# Mutating a minibinder against the CBS domain of H(+)/Cl(-) exchange transporter 4

The target was the CBS domain of human H(+)/Cl(-) exchange transporter 4.

Target sequence: MRPRRGEPPLSVLTQDSMTVEDVETLIKETDYNGFPVVVSRDSERLIGFAQRRELILAIKNARQRQE

Starting binder: SPNTLAGLLAAINAPANPFIRLLDDGGGDADVRKLIKKYPSKKKLKASLKSVLKDPKIEFKREKSKRYKRLHKRTIKYLKVAIRLI

Backbone model:
């Protein structure tokens, strides 16, 4: 899915608006080893960088807690 | 919420997985050095950062928005700083 004008590029995580499902879709649709993280779609402030491998593990752990 | 990225990132930022804070835009060399000291293997960390550095370089070339070009440039900068400090 391509981002529209004013939205972050496909490879950027937005802390305030993305769901776990959005992150899974991004992981499935890209082969990047990591993703920059910003607070919001309008923010240029980088707050971190999330490794692909760690995101996959965190999603797995989060889903196991829901059961 | 367990279904949000914010909740997911809180889990990643636990002491066992401190990597996310390496690229805090407000963090300086001091935050990077703390992360490097806590990481179990400096060799694995350096290799991992070198491997992921390729992604923002590709995105910088592709990106048409000035705003997101700056974001990718900052990401490249912070990854290079982290690699240099290791």
């Amino acid at each position: 899915m391509r981002p529209r004008r004013g939205e972050p590029p496909l490879s950027v995580l937005t802390q305030d608006s993305m769901t776990v499902e959005d992150v899974e879709t991004l992981i499935k649709e890209t082969d990047y080893n990591g993703f920059p993280v910003v607070v919001s779609r309008d923010s240029e402030r980088l707050i971190g960088f999330a490794q692909r491998r760690e995101l996959i593990l965190a999603i797995k752990n989060a889903r196991q807690r829901q059961e | 919420s367990p279904n949000t990225l914010a909740g997911l990132l809180a889990a990643i930022n636990a002491p066992a997985n401190p990597f996310i804070r390496l690229l805090d835009d407000g963090g300086g060399d001091a935050d990077v050095r703390k992360l490097i000291k806590k990481y179990p293997s400096k060799k694995k960390l350096k290799a991992s950062l070198k491997s992921v550095l390729k992604d923002p370089k590709i995105e910088f070339k592709r990106e048409k928005s000035k705003r997101y070009k700056r974001l990718h440039k900052r990401t490249i900068k912070y990854l290079k700083v982290a690699i240099r400090l290791i």

Every structure and binding effect described here was computed, not measured.

## Round 1: D55→Y

Binder D55, in helix 4, had no assignable contacts because the starting design could not be placed reliably. The predicted grip of the D55→Y variant tightened, and it became the working design. Y55 lay against target N33, F49 and Q51, so its broad ring may have helped settle a pose.

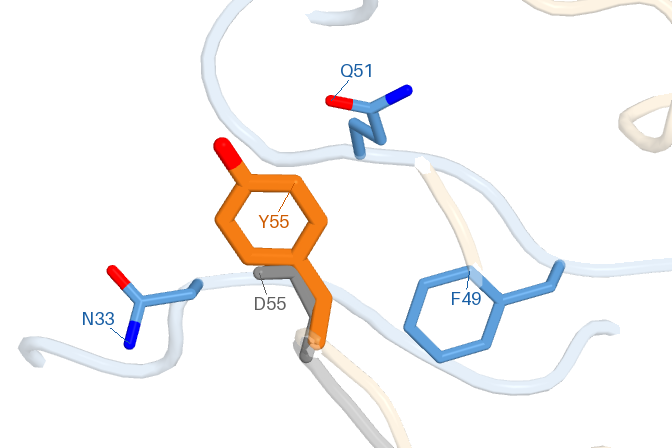
D55→Y near target N33, F49 and Q51, with the old binder overlaid on the new pose (old side chain gray, new orange, target residues blue). Dashes in these pictures mark polar contacts in a single prediction; a bond that most other predictions lack is treated as absent in the text.

## Round 2: P56→T

Binder P56, in helix 4, rested against target F49. The model said P56→T weakened the interface, so proline stayed. T56 made no lasting contact, and binder Y55 also left target F49. Proline's compact, rigid ring may have positioned this stretch of helix.

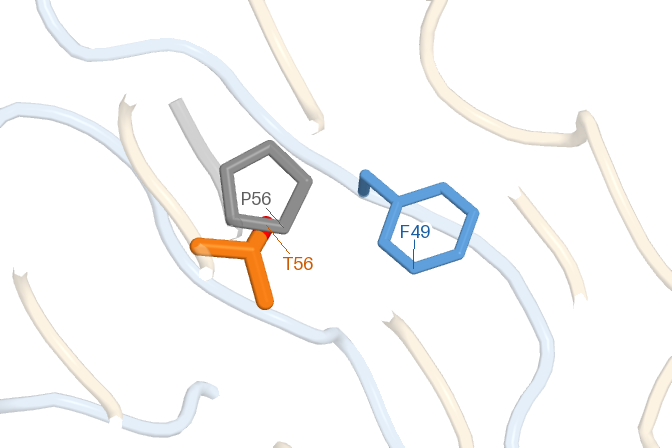
P56→T beside target F49.

## Round 3: R21→S

Binder R21, in helix 2, grazed target Q15 and I47. R21→S likely made a looser binder than the working design, though the prediction was uncertain, and it was dropped. S21 brushed only I47, suggesting that arginine's reach had some value.

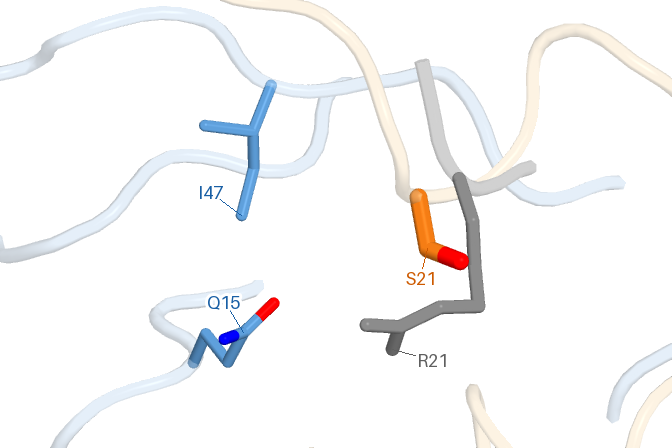
R21→S with target Q15 and I47.

## Round 4: I20→A

Binder I20, in helix 2, lightly touched target I47 through A50. For predicted binding, I20→A was severely detrimental and was discarded. No reliable pose remained. Such light contacts hardly explained the loss; isoleucine's bulk may also have supported the binder's own fold.

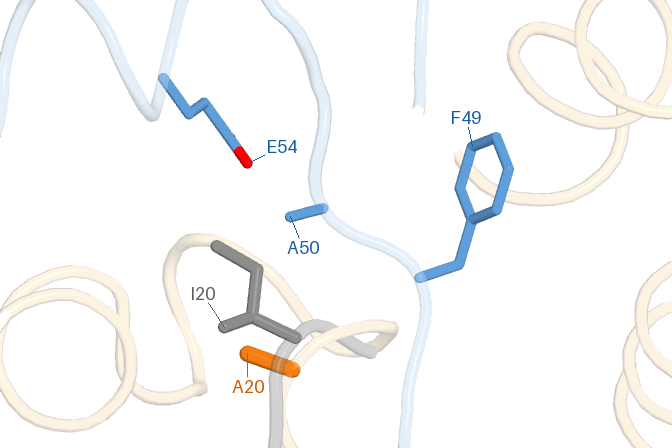
I20→A with target F49, A50 and E54.

## Round 5: N17→S

Binder N17, in helix 2, just reached target E54. The computed grip of the N17→S variant neither tightened nor loosened, and asparagine stayed. S17 skimmed target Q51 and E54, one small polar side chain apparently standing in for another.

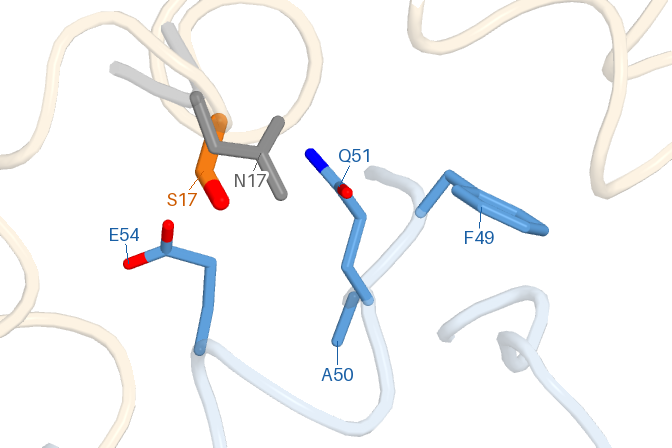
N17→S near target F49, A50, Q51 and E54.

## Round 6: T4→S

Binder T4, in a loop, brushed target M18, T19 and V20. The model said T4→S probably weakened the interface, and it was set aside. S4 kept the same faint contacts, which left the result unexplained.

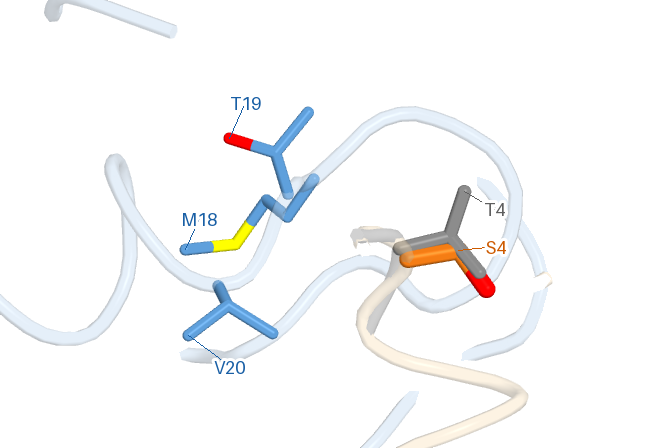
T4→S alongside target M18, T19 and V20.

## Round 7: T75→I

Binder T75, in helix 5, leaned on target F49. T75→I was predicted to make a tighter binder and joined the working design. I75 kept F49 and added target P36 and L46. A larger, fully nonpolar side chain presumably suited this hydrophobic patch better than one bearing a hydroxyl.

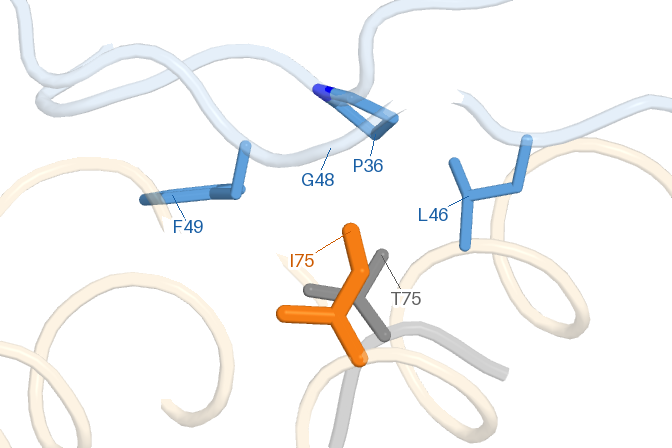
T75→I among target P36, L46, G48 and F49.

## Round 8: E59→M

Binder E59, in helix 4, touched target Y32 and hydrogen-bonded to the backbone and side chain of target N33. As far as modelled binding went, E59→M was detrimental, so glutamate stayed. M59 retained only Y32, suggesting that nonpolar packing could not replace the hydrogen bonds.

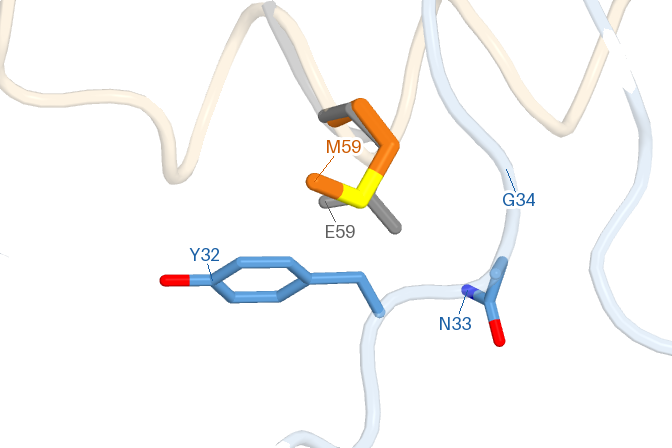
E59→M beside target Y32, N33 and G34.

## Round 9: P18→E

Binder P18, in helix 2, had no persistent target contact. The predicted grip of the P18→E variant tightened greatly, and the mutation was carried forward. E18 had no lasting contact either, but binder L5 and L8 now met target V23, and binder L9 met target Q15. The benefit seemed indirect: replacing proline may have let helix 2 adjust and seat helix 1 better.

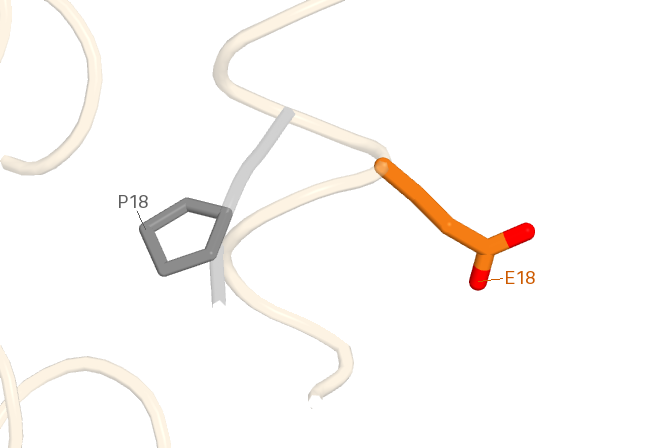
P18→E with the old binder overlaid on the new pose and no target residue near enough to draw.

## Round 10: E59→H

Binder E59 now lay against target Y32 and N33, still hydrogen-bonded to the latter's backbone and side chain. The model said E59→H weakened the interface, and it was rejected. H59 kept the packing and bonded to the backbones of target N33 and G34. Like methionine, however, it lacked the negative charge and the bond to the N33 side chain, either of which may have mattered.

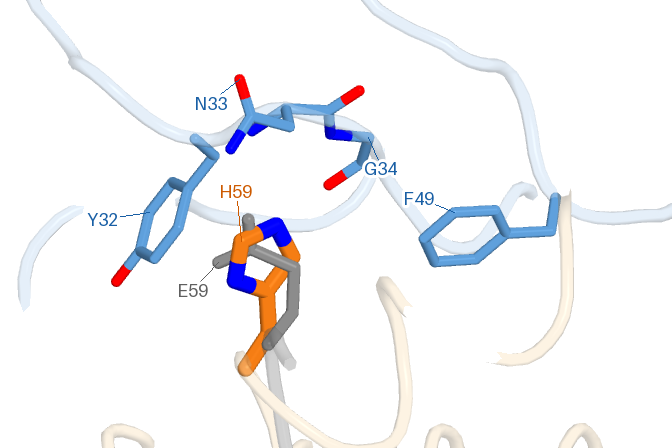
E59→H with target Y32, N33, G34 and F49.

## Round 11: P56→Y

Binder P56 still rested on target F49. P56→Y was predicted to make a much looser binder than the working design and was discarded. Y56 touched target P36 and F49, but binder N3 and L5 lost their backbone hydrogen bonds to target V20 and M18. As with threonine, losing proline's shape may have shifted the binder, here at the expense of distant contacts.

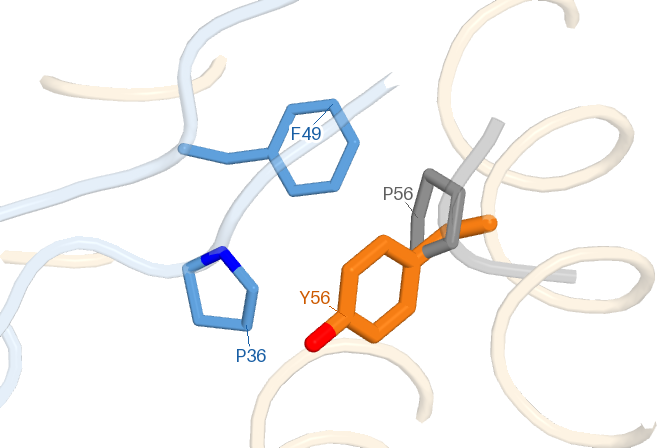
P56→Y beside target P36 and F49.

## Round 12: Y68→V

Binder Y68, in helix 5, sat against target V12. For computed binding, Y68→V was neutral, and tyrosine stayed. V68 also reached V12, so a smaller hydrophobic side chain seemed sufficient.

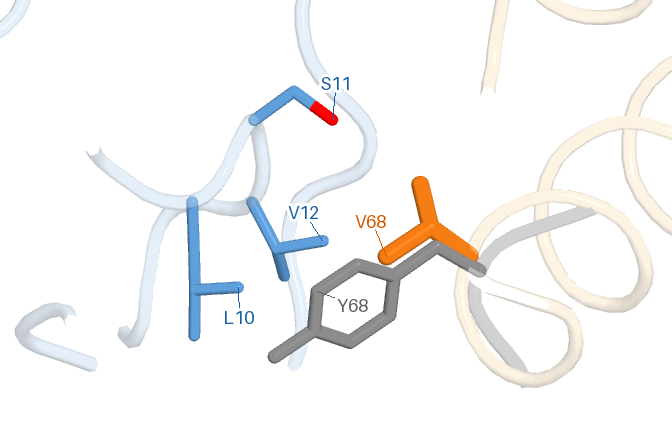
Y68→V near target L10, S11 and V12.

## Round 13: Y55→D

Binder Y55 contacted target N33, F49 and Q51 and hydrogen-bonded to target R53. The predicted grip of the Y55→D revertant neither tightened nor loosened, and Y55 was retained. D55 still touched N33 and F49 and bonded to Q51, while binder S51 picked up R53. The mutations adopted since round 1 had perhaps secured the pose enough to make the ring dispensable.

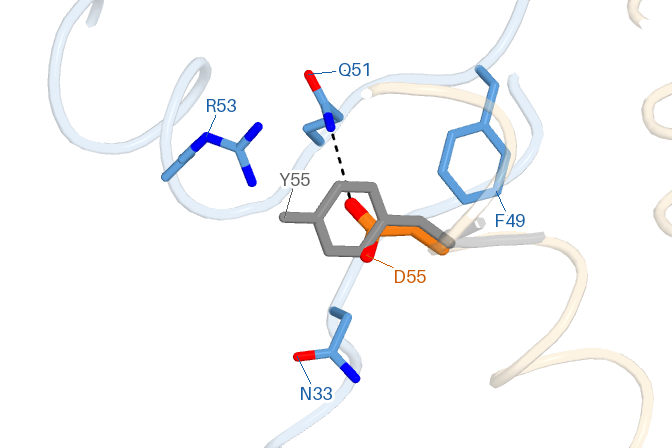
Y55→D with target N33, F49, Q51 and R53.

## Round 14: D25→E

Binder D25, in helix 2, formed a salt bridge with target R45. The model said D25→E left the interface about as strong, and it was not adopted. E25 kept the bridge, which apparently tolerated either length of acidic side chain.

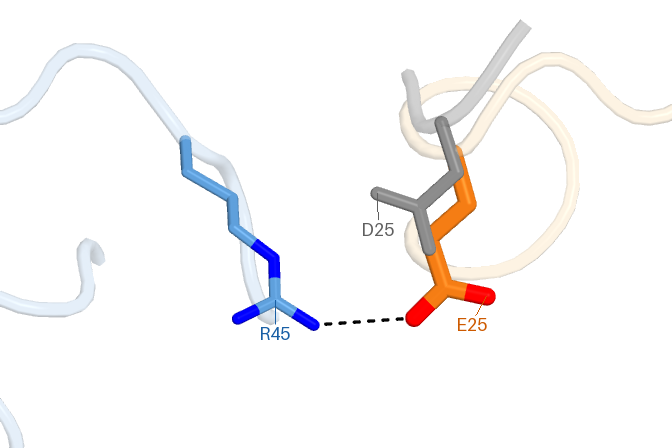
D25→E beside target R45.

## Round 15: E63→Y

Binder E63, in a loop, hydrogen-bonded to target S11. E63→Y was predicted to make the binder neither tighter nor looser, and glutamate stayed. Y63 lay against target E7 and Y32 instead, while binder E59 lost its bond to the target N33 side chain. New packing may have offset the lost polar contacts.

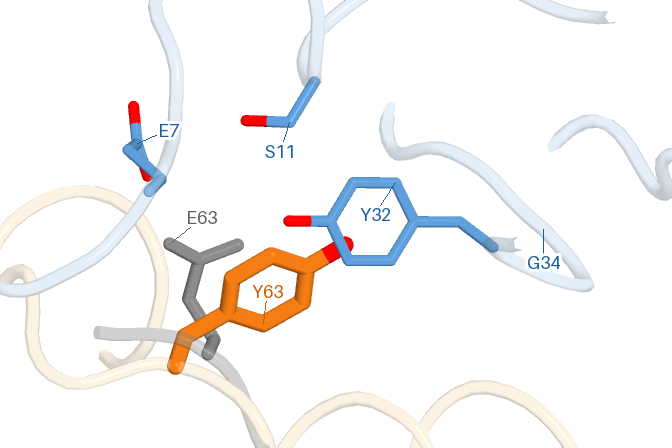
E63→Y among target E7, S11, Y32 and G34.

## The final design

The best design came from round 9 and combined D55→Y, T75→I and P18→E. Its predicted binding was far better than that of the start, with a confidently modelled interface.

Final binder: SPNTLAGLLAAINAPANEFIRLLDDGGGDADVRKLIKKYPSKKKLKASLKSVLKYPKIEFKREKSKRYKRLHKRIIKYLKVAIRLI

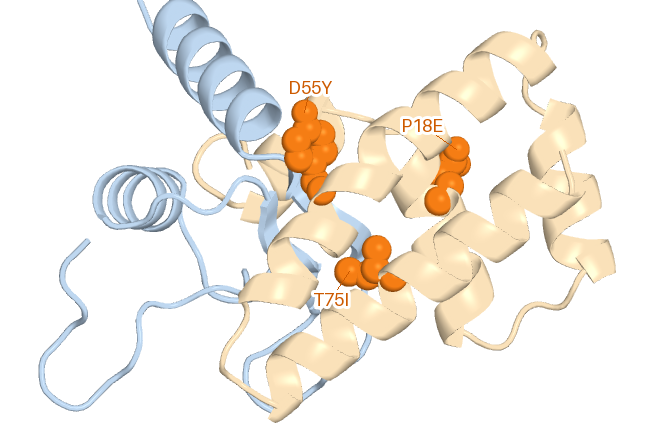
The final complex, with the target pale blue, the binder pale orange and the side chains that differ from the start as orange spheres.

## What this target wants from a binder

The predictions favored hydrophobic coverage of two target surfaces. Binder L71, I75 and Y78 lay on the strand face around target P36, L46 and F49, where isoleucine outperformed threonine at binder position 75. Binder L5, L8, L9 and I12 covered the region including target M18, V23, L55 and A58. The leucines gained contacts when glutamate replaced proline at binder position 18, the largest predicted improvement.

Polar contacts surrounded this packing. Binder N3 and L5 paired with the target backbone, and salt bridges joined binder D25 to target R45, binder R62 to target D31, and binder R67 and R74 to target E44.

On the binder, the predictions also favored a bulky hydrophobic residue at 20, proline at 56, glutamate at 59 and, less certainly, T4 and R21. Binder positions 17, 25, 63 and 68 each tolerated the alternative tried, and tyrosine at 55 helped early but was later replaceable. The models argued against shrinking I20, replacing P56 even with a residue that touched more of the target, and trading the E59 carboxylate for methionine or histidine.